# Reshaping a nanobody against the sporulation protein YabP

The target was YabP, a bacterial protein involved in spore formation. The site lay along its β-strands, where nonpolar side chains sit among polar and charged ones.

Target sequence: MAEEKKKGRHTLNMEERERVRIGGVMEVLSFDEDGIMMETTCGLLLLKGAGMHIGKLDLEAGDVVVDGSIDSMTYSDGTLAEKHSILGRLFR

Starting nanobody: QVQLVESGGGLVQAGGSLRLSCAASGFSISDYIIYWYRQAPGKEREWVAAINPGGDSTEYADSVKGRFTISRDNAKNTVYLQMNSLKPEDTAVYYCYVYVGERYWGQGTQVTVSA

This is the structural model for those sequences.
Amino acid sequence: MAEEKKKGRHTLNMEERERVRIGGVMEVLSFDEDGIMMETTCGLLLLKGAGMHIGKLDLEAGDVVVDGSIDSMTYSDGTLAEKHSILGRLFR
Amino acid sequence: QVQLVESGGGLVQAGGSLRLSCAASGFSISDYIIYWYRQAPGKEREWVAAINPGGDSTEYADSVKGRFTISRDNAKNTVYLQMNSLKPEDTAVYYCYVYVGERYWGQGTQVTVSA
């Protein structure tokens, strides 16, 4: 069986706390100027910061580029229901 | 079953406008990001726009910023793409897309912009 749709391995590369290139992204679950929540092959990833924007979005390849001022990066292994609860609290 | 059906494409002269619609069924768009992509002949499909579940945040590819506006009407379960100041390079088949556990694409609507 294939590896799933493997989008390749999950990677995260940040330049200057202003640009983050993320590989292995399965889905972007929500976004606004304060945060972006993504499902990756290594768990849920929440990026938080200010002035955040998606500069590139290629979900076929699993690549996302985020620009902005990055304050934190947090992984979790939450369920789908937990994902929706977190999104409702963090992004309003 | 999840379905997305695009409509509103057509032939328009450069500088003109079109409004595309993406009618969804089988799920509620209120919980998901909805995307527009496009594919011109001989090119890879490229991302155009996205709108978050609440509708208060949108993102656009650089090539369409300022000209295209994505919006949603959750009561009608429909997403729109307003395309203004159209250019010949906007000629493509436009698809809406959602990830609801799996990837779902509409069948696309053709937009042709003549010089």
């Amino acid at each position: 069986m294939a590896e799933e749709k493997k989008k390749g391995r999950h990677t995260l590369n940040m330049e200057e706390r202003e640009r983050v290139r993320i590989g292995g992204v399965m889905e972007v679950l929500s976004f606004d100027e304060d945060g972006i929540m993504m499902e990756t092959t290594c768990g849920l990833l929440l990026l938080k910061g200010a002035g955040m924007h998606i500069g590139k979005l290629d979900l076929e390849a699993g690549d996302v580029v985020v620009d902005g001022s990055i304050d934190s990066m947090t992984y979790s292994d939450g369920t789908l229901a937990e994902k929706h609860s977190i999104l409702g609290r963090l992004f309003r | 079953q999840v379905q997305l059906v695009e409509s509103g494409g057509g032939l328009v002269q450069a500088g003109g406008s079109l409004r595309l619609s993406c009618a969804a069924s089988g799920f509620s768009i209120s919980d998901y990001i909805i995307y527009w992509y496009r594919q011109a002949p001989g090119k890879e499909r490229e991302w155009v726009a996205a709108i978050n579940p609440g509708g208060d945040s949108t993102e656009y590819a650089d090539s369409v910023k300022g000209r295209f506006t994505i919006s949603r009407d959750n009561a009608k379960n429909t997403v729109y793409l307003q395309m203004n100041s159209l250019k010949p390079e906007d000629t493509a088949v436009y698809y809406c897309y959602v990830y609801v556990g799996e990837r779902y694409w509409g069948q696309g609507t053709q937009v042709t912009v003549s010089a």

The starting design met the target around Glu27–Asp32 and His53–Leu59, using its three CDR loops and nearby framework. Numbering is sequential along each chain, not by an antibody scheme, and every substitution was in the nanobody. All structures and binding outcomes here were computed; none was measured.

## Trial 1: Ser28→Thr/Ile33→Pro/Arg103→Lys

In CDR1, Ser28 had no stable contact, while Ile33 covered the target's Val28, Leu29, Ser30 and Phe31. Arg103 in CDR3 hydrogen-bonded to the target's Leu59 backbone but lay near its like-charged Lys7.

Predicted binding was about unchanged, so the starting design stayed. Pro33 kept only the target's Leu29, and Lys103 grazed its Met26. A new contact between nanobody Trp47 and target Lys56 may have offset these losses.

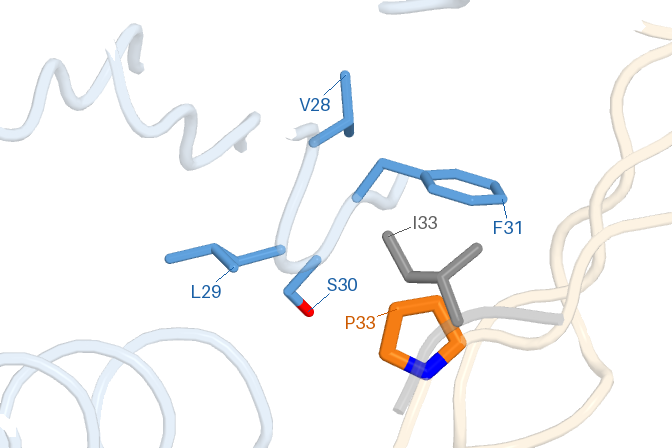
Ile33→Pro beside target Val28, Leu29, Ser30 and Phe31, with the old side chain gray, the new one orange and target residues blue. Throughout, dashed lines are the polar contacts of just the one model drawn; some don't hold up in repeat predictions, and the text doesn't count them.

## Trial 2: Ser57→Ile/Thr58→Ala

Both positions lay in CDR2. Ser57 rested against the target's Phe31 and Asp32, and Thr58 brushed that same Phe31.

The variant was predicted to bind about as tightly as the start and was not kept. Ile57 additionally reached the target's Glu33, while Ala58 lost contact. A nonpolar side chain probably had little to gain beside acidic residues.

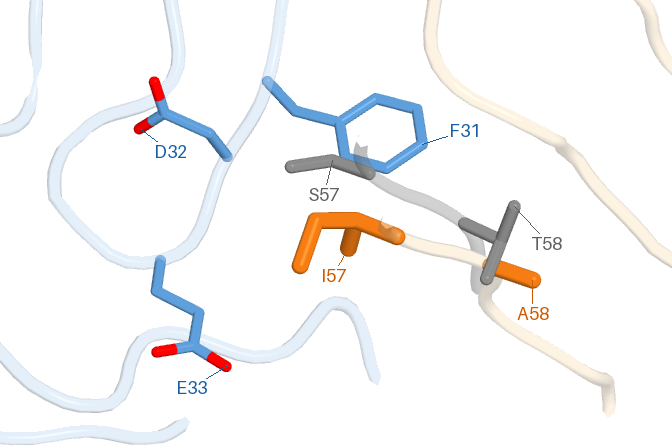
Ser57→Ile/Thr58→Ala with target Phe31, Asp32 and Glu33.

## Trial 3: Tyr35→Val/Val100→Asn

Tyr35 in CDR1 lay against the target's Leu57 and Leu59. Val100 in CDR3 had no lasting contact.

This pair was predicted to bind more tightly and became the best design so far. Val35 retained the target's Leu57, Asn100 grazed its Leu80, and nanobody Trp47 gained its Lys56. Removing a bulky ring may have let the surfaces settle together, though neither substitution was tested alone.

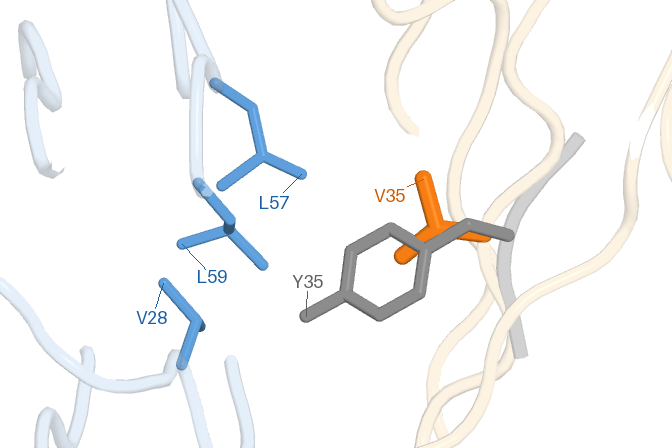
Tyr35→Val with target Val28, Leu57 and Leu59.

## Trial 4: Tyr97→Phe/Asn100→Arg

In CDR3, Tyr97 touched the target's Leu59 and Glu27, hydrogen-bonding to the latter. Asn100 only skimmed the target's Leu80.

Much weaker binding was predicted, and the pair was dropped. Phe97 kept the leucine contact but lost the glutamate, and Arg100 found no partner. Phenylalanine lacks tyrosine's hydroxyl, so the missing hydrogen bond was a plausible cause, although the arginine may have contributed.

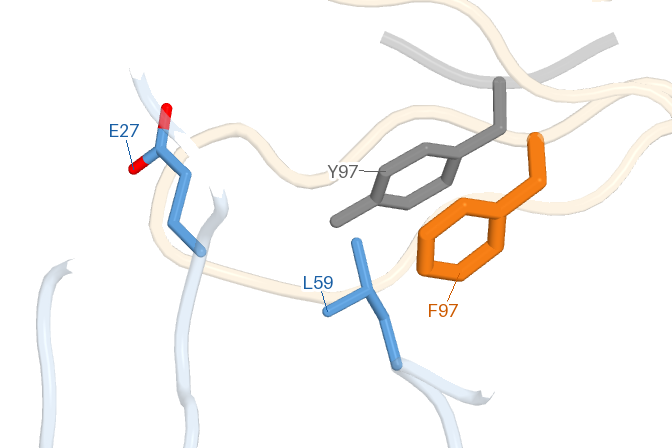
Tyr97→Phe with target Glu27 and Leu59.

## Trial 5: Ala50→Met/Arg103→Gly

Ala50 in CDR2 sat against the target's Phe31. Arg103, still near the target's Lys7, now hydrogen-bonded to its Met26 backbone.

The variant was predicted to bind more weakly and was set aside. Met50 added the target's Ile54, but Gly103 touched nothing, and the salt bridge from nanobody Arg45 to target Glu60 disappeared. Extra packing apparently did not repay the lost polar bonds.

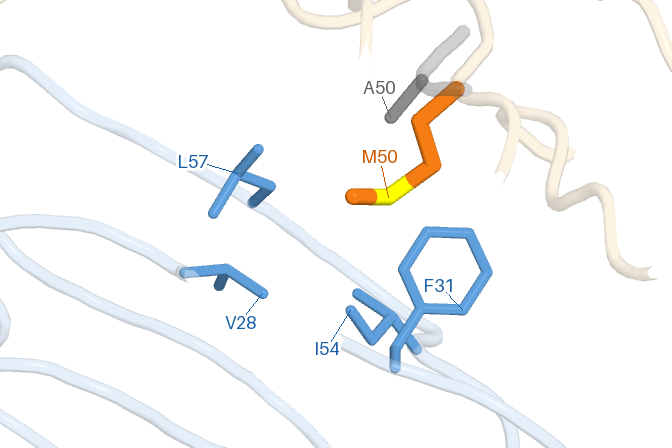
Ala50→Met with target Val28, Phe31, Ile54 and Leu57.

## Trial 6: Tyr97→Arg/Tyr99→Arg

Tyr97 held the target's Glu27 and Leu59. Its CDR3 neighbor Tyr99 lay on the target's Glu27 and Leu29 and hydrogen-bonded to its Glu39.

Predicted to bind far more weakly, this variant was discarded. It had no reliable pose from which to read contacts. Arginines can pair with glutamates, but these may have been poor replacements for rings that also covered leucines.

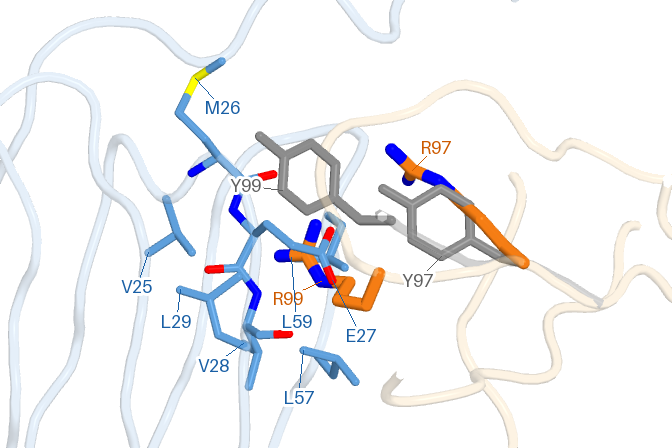
Tyr97→Arg/Tyr99→Arg laid onto the earlier design's pose, near target Glu27, Leu29 and Leu59.

## Trial 7: Asp31→Thr/Ile51→Met

Asp31 in CDR1 formed a salt bridge and a backbone hydrogen bond with the target's last residue, Arg92. Ile51 in CDR2 scarcely reached the target's Phe31.

The model predicted weaker binding, so the trial 3 design stayed. Thr31 lost both bonds, while Met51 remained marginal. Removing the negative charge seemed the likelier cause.

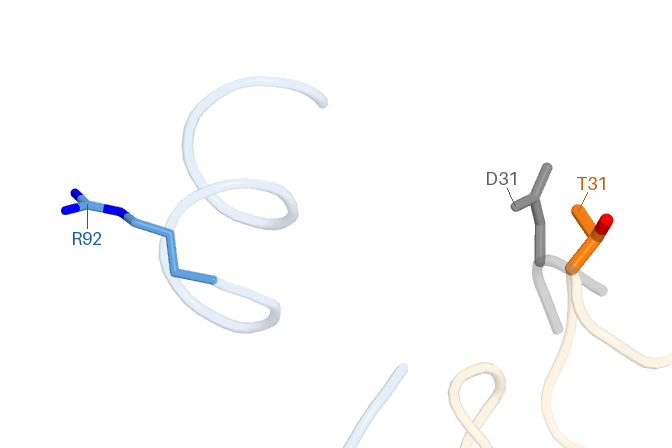
Asp31→Thr with target Arg92.

## Trial 8: Thr58→Ile/Gly101→Leu

Thr58 lightly touched the target's Phe31, and Gly101 in CDR3 lightly touched its Leu80.

The pair was predicted to bind much more weakly and was rejected. No dependable pose emerged, and such faint original contacts did not explain the drop. Glycine permits backbone angles that leucine disfavors, so CDR3 may have changed shape.

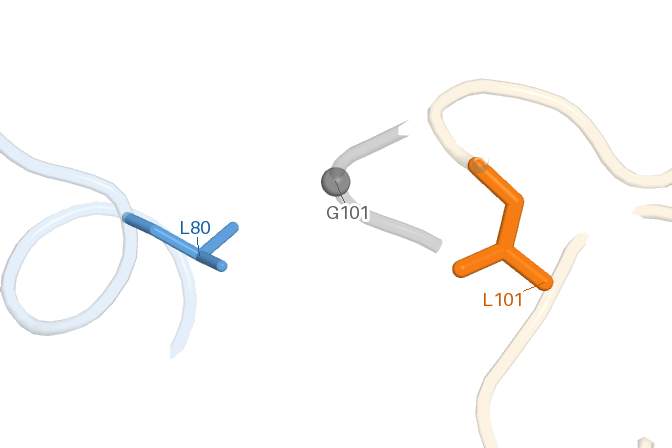
Gly101→Leu laid onto the earlier design's pose, near target Leu80.

## Trial 9: Asp31→Trp/Ser57→Val

Asp31 paired with the target's Arg92, and Ser57 lay against its Phe31 and Asp32.

Binding was predicted to be far weaker, and neither substitution was kept. The pose was uncertain. Since isoleucine had been tolerated at nanobody position 57, suspicion fell more on Trp31, a large ring unable to form the salt bridge.

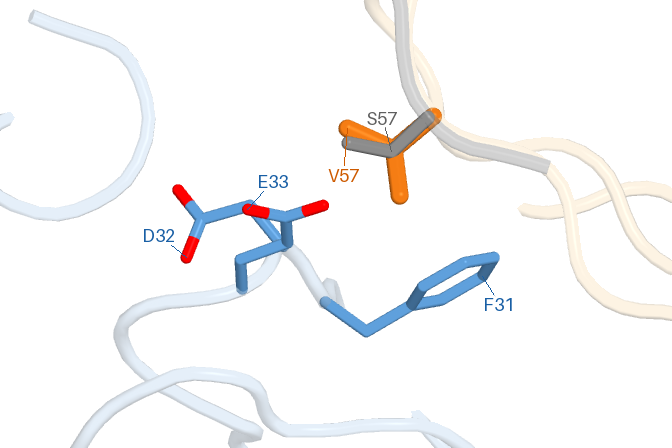
Ser57→Val with target Phe31, Asp32 and Glu33.

## Trial 10: Tyr32→Lys/Ile33→Val/Tyr99→Ala

In CDR1, Tyr32 touched the target's His84, and Ile33 its Val28, Ser30 and Phe31. Tyr99 contacted the target's Glu27, Leu29 and Glu39.

The combination was predicted to bind more tightly and became the best design so far. Lys32 had no stable partner, Ala99 only grazed the target's Glu27, and Val33 covered its Val28, Leu29 and Phe31. Elsewhere, nanobody Trp47 gained target Ile54 and Gly55, and nanobody Ser57 hydrogen-bonded to the target's Phe31 backbone. Together, the trimmed side chains may have allowed a closer approach.

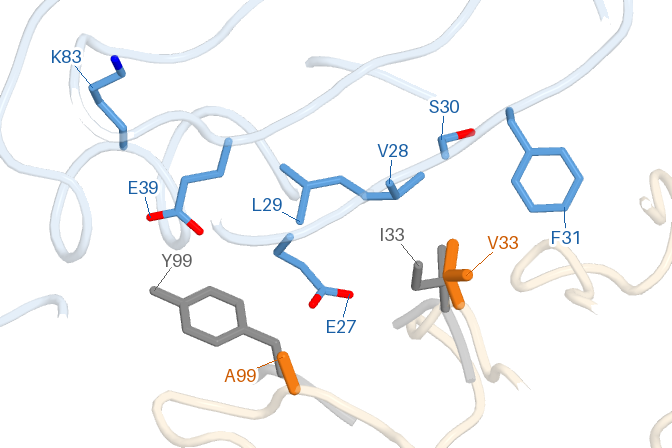
Ile33→Val/Tyr99→Ala with target Glu27, Val28, Leu29, Phe31 and Glu39.

## Trial 11: Ala50→Lys/Ser57→His/Ala99→His

Ala50 and Ser57 both touched the target's Phe31, with Ser57 also bonding to its backbone and meeting target Asp32. Ala99 brushed the target's Glu27.

With far weaker predicted binding, the variant was dropped. It could not be placed reliably. All three side chains had grown, and Lys50 would have put a charge beside a nonpolar ring, so crowding and charge burial were both possible.

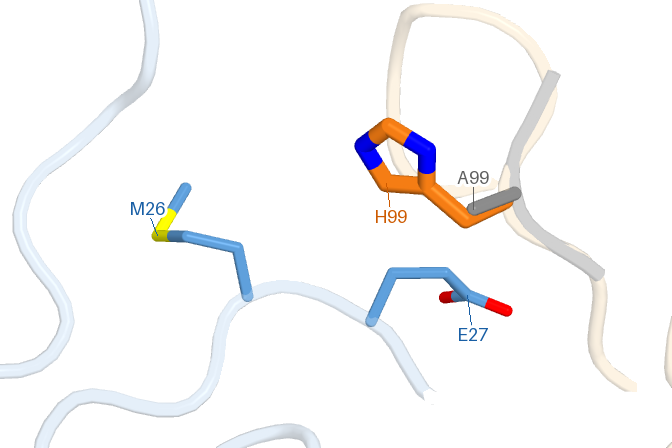
Ala99→His laid onto the earlier design's pose, near target Met26 and Glu27.

## Trial 12: Val33→Ile/Val35→Tyr/Ala99→Tyr

These substitutions restored three starting residues. Val33 had covered the target's Val28, Leu29 and Phe31, Val35 its Leu57, and Ala99 the edge of its Glu27.

The variant was predicted to bind much more weakly, so the smaller residues stayed. Ile33 added the target's Ser30, Tyr35 reached its Leu59 and bonded to its Val28 backbone, and Tyr99 lay on its Glu27. Yet hydrogen bonds from nanobody Tyr37 to the target's Leu57 backbone and from nanobody Asn52 to target Ser30 vanished. Bulk seemed to buy local contacts at the expense of the overall fit.

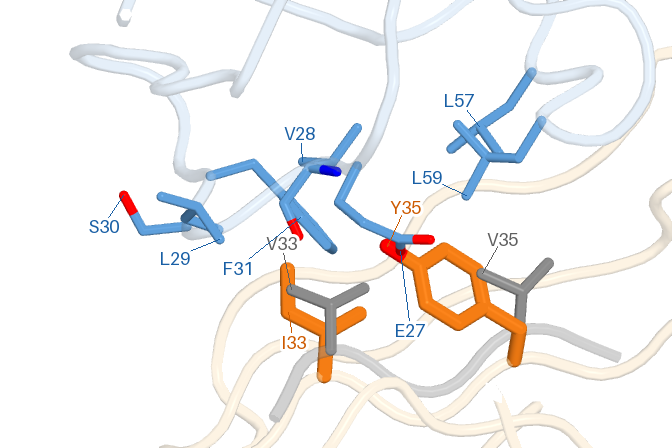
Val33→Ile/Val35→Tyr with target Val28, Ser30, Phe31, Leu57 and Leu59.

## Trial 13: Ser57→Asp/Tyr97→Arg

Ser57 bonded to the target's Phe31 backbone and touched its Asp32, while Tyr97 rested on its Leu59.

Far weaker binding was predicted, and the pair was discarded. Asp57 lost the hydrogen bond and sat near the like-charged target Asp32. Arg97 had no lasting contact, and nanobody Tyr37 lost its bond to the target's Leu59 backbone. Repulsion and lost ring packing could both have contributed.

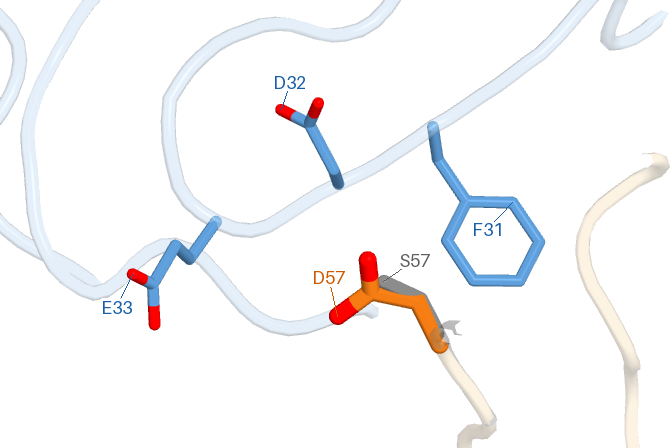
Ser57→Asp with target Phe31, Asp32 and Glu33.

## Trial 14: Asp56→Ser/Thr58→Ala

In CDR2, Asp56 had no stable contact, and Thr58 just reached the target's Phe31.

This variant was predicted to bind more tightly and became the best design so far. Ser56 and Ala58 made no new contacts, so the reason was not evident locally. Nanobody Pro53, Arg103 and Tyr104 gained target Ser30, Glu3 and Ala2, respectively, while Asn52 and Ser57 in the nanobody each lost a hydrogen bond. Thr58→Ala had brought no gain as part of trial 2, so shedding a negative charge near the target's acidic Asp32 and Glu33 was one possible explanation.

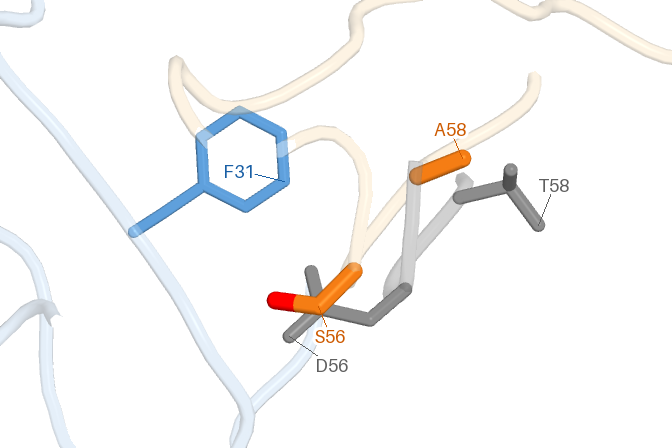
Asp56→Ser/Thr58→Ala with target Phe31.

## Trial 15: Val33→Gly/Glu59→Ser

Val33 covered the target's Val28, Leu29 and Phe31. Glu59 in CDR2 touched the target's Phe31, His53 and Ile54, hydrogen-bonding to the histidine and to the isoleucine's backbone.

Predicted binding was much weaker, and the variant was rejected. No trustworthy pose was found. Glycine offers no side chain for packing, and serine was probably too short to make the glutamate's bonds.

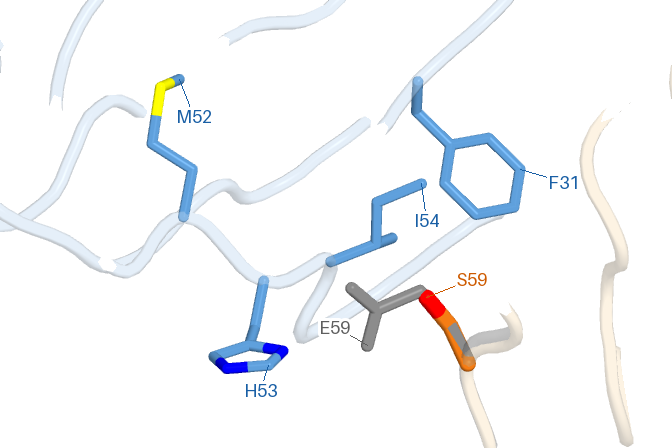
Glu59→Ser laid onto the earlier design's pose, near target Phe31, His53 and Ile54.

## Trial 16: Ala50→Ile/Asn52→Trp/Pro53→Asn

In CDR2, Ala50 and Asn52 lay against the target's Phe31, with Asn52 also bonding to its backbone. Pro53 touched the target's Ser30.

The trio was predicted to bind far more weakly and was not kept. Its placement was uncertain. Larger side chains may have crowded the target's phenylalanine, and losing proline may have loosened the loop.

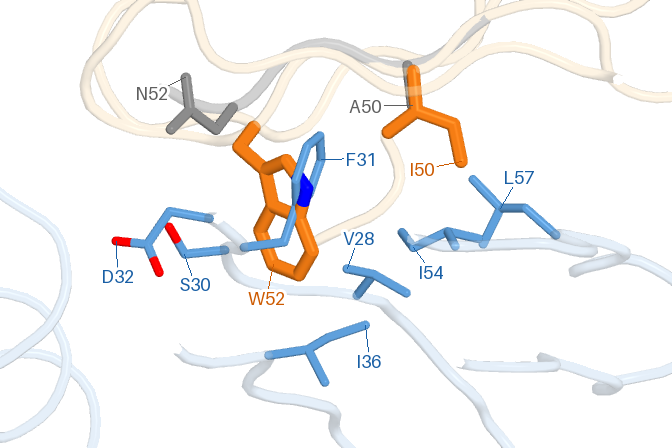
Ala50→Ile/Asn52→Trp laid onto the earlier design's pose, near target Ser30, Phe31 and Ile54.

## Trial 17: Ala99→Tyr/Glu102→Gly

In CDR3, Ala99 now rested on the target's Glu27, and Glu102 skimmed its Glu3 and Glu4.

Weaker binding was predicted, leaving the trial 14 design in place. Tyr99 reached only the same Glu27, and Gly102 lost contact. Nanobody Tyr97 lost its bond to that glutamate, while Arg103 and Tyr104 let go of the target's N-terminus. Either added bulk or added flexibility could have shifted CDR3.

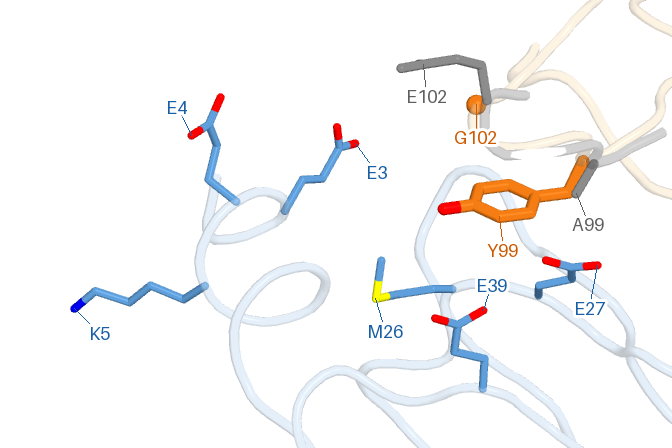
Ala99→Tyr/Glu102→Gly with target Glu3, Glu4 and Glu27.

## Trial 18: Pro53→Leu/Tyr97→Ser/Tyr104→Phe

Pro53 touched the target's Ser30, Tyr97 held its Glu27 and Leu59, and Tyr104 in CDR3 lay on its Ala2.

This variant was predicted to bind more weakly and was set aside. Leu53 kept the serine contact, but Ser97 and Phe104 had no stable partners. Backbone bonds from nanobody Arg103 and Trp105 to target Glu3 and Met1 also disappeared, suggesting that CDR3 had lost its hold.

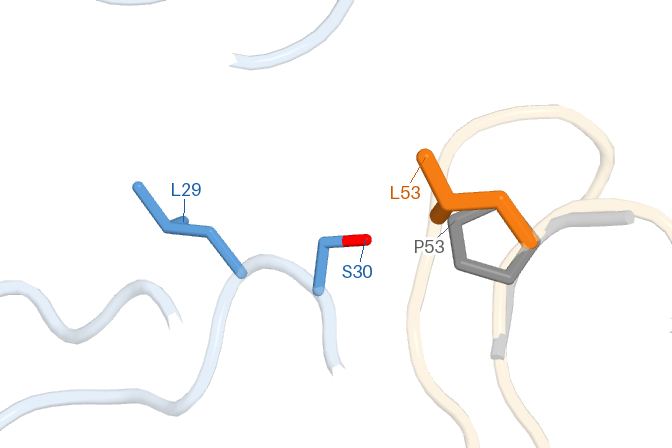
Pro53→Leu with target Leu29 and Ser30.

## Trial 19: Asn52→Arg/Arg103→Lys/Tyr104→Leu

Asn52 bonded to the target's Phe31 backbone. Arg103 touched the target's Lys5 and bonded to the backbones of its Glu3 and Leu59, while Tyr104 lay on its Ala2.

The model predicted much weaker binding, with no reliable pose, and the variant was dropped. Lys103 had been tolerated in trial 1, but before the N-terminal contacts formed, so any of the three substitutions could have been responsible.

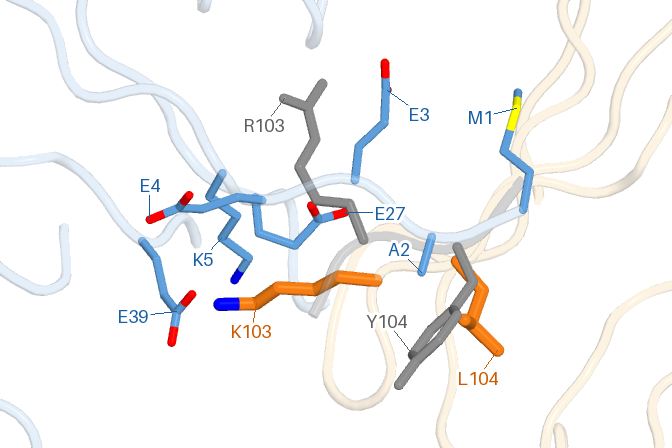
Arg103→Lys/Tyr104→Leu laid onto the earlier design's pose, near target Ala2, Glu3 and Lys5.

## The final design

The best design overall came from trial 14 and carried Tyr32→Lys/Ile33→Val/Tyr35→Val/Asp56→Ser/Thr58→Ala/Tyr99→Ala/Val100→Asn. It was predicted to bind far more tightly than the start, with a confidently modelled interface.

Final nanobody: QVQLVESGGGLVQAGGSLRLSCAASGFSISDKVIVWYRQAPGKEREWVAAINPGGSSAEYADSVKGRFTISRDNAKNTVYLQMNSLKPEDTAVYYCYVANGERYWGQGTQVTVSA

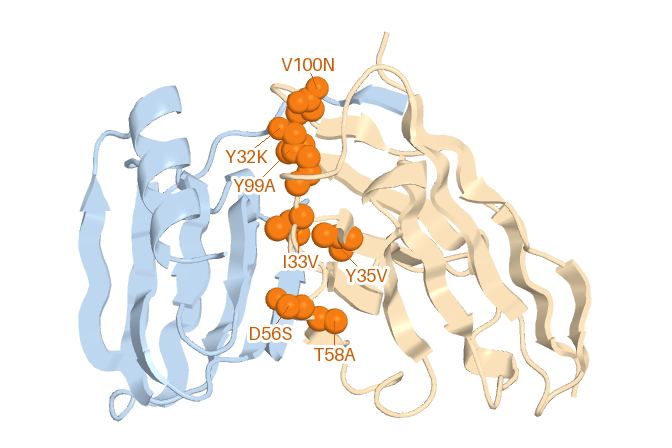
The final complex, with the target pale blue, the nanobody pale orange and side chains that differ from the start as orange spheres.

## What YabP wants from a binder

The predictions favored compact side chains at the center of the interface: nanobody Val33 against target Val28, Leu29 and Phe31, Val35 against target Leu57, and Ala99 against target Glu27. Around the target's Phe31, they favored keeping nanobody Ala50 and Asn52, with an uncharged residue at position 57.

Larger and polar nanobody residues anchored the surroundings. Glu59 bonded to target His53 and Ile54, Tyr97 bridged target Glu27 and Leu59, and Arg103, Tyr104 and Trp105 held the target's N-terminus. In the framework, Trp47 covered target Ile54, Lys56 and Leu57, Tyr37 bonded to the target's backbone, and Arg45 paired with target Glu60.

Because substitutions always came in groups, preferences at single positions remained inferences. The predictions disfavored restoring bulk at nanobody positions 33, 35 and 99 together, enlarging Ala50 or Asn52, replacing Asp31 or Tyr97, stripping back Val33 and Glu59 together, and placing a negative charge beside the target's Asp32.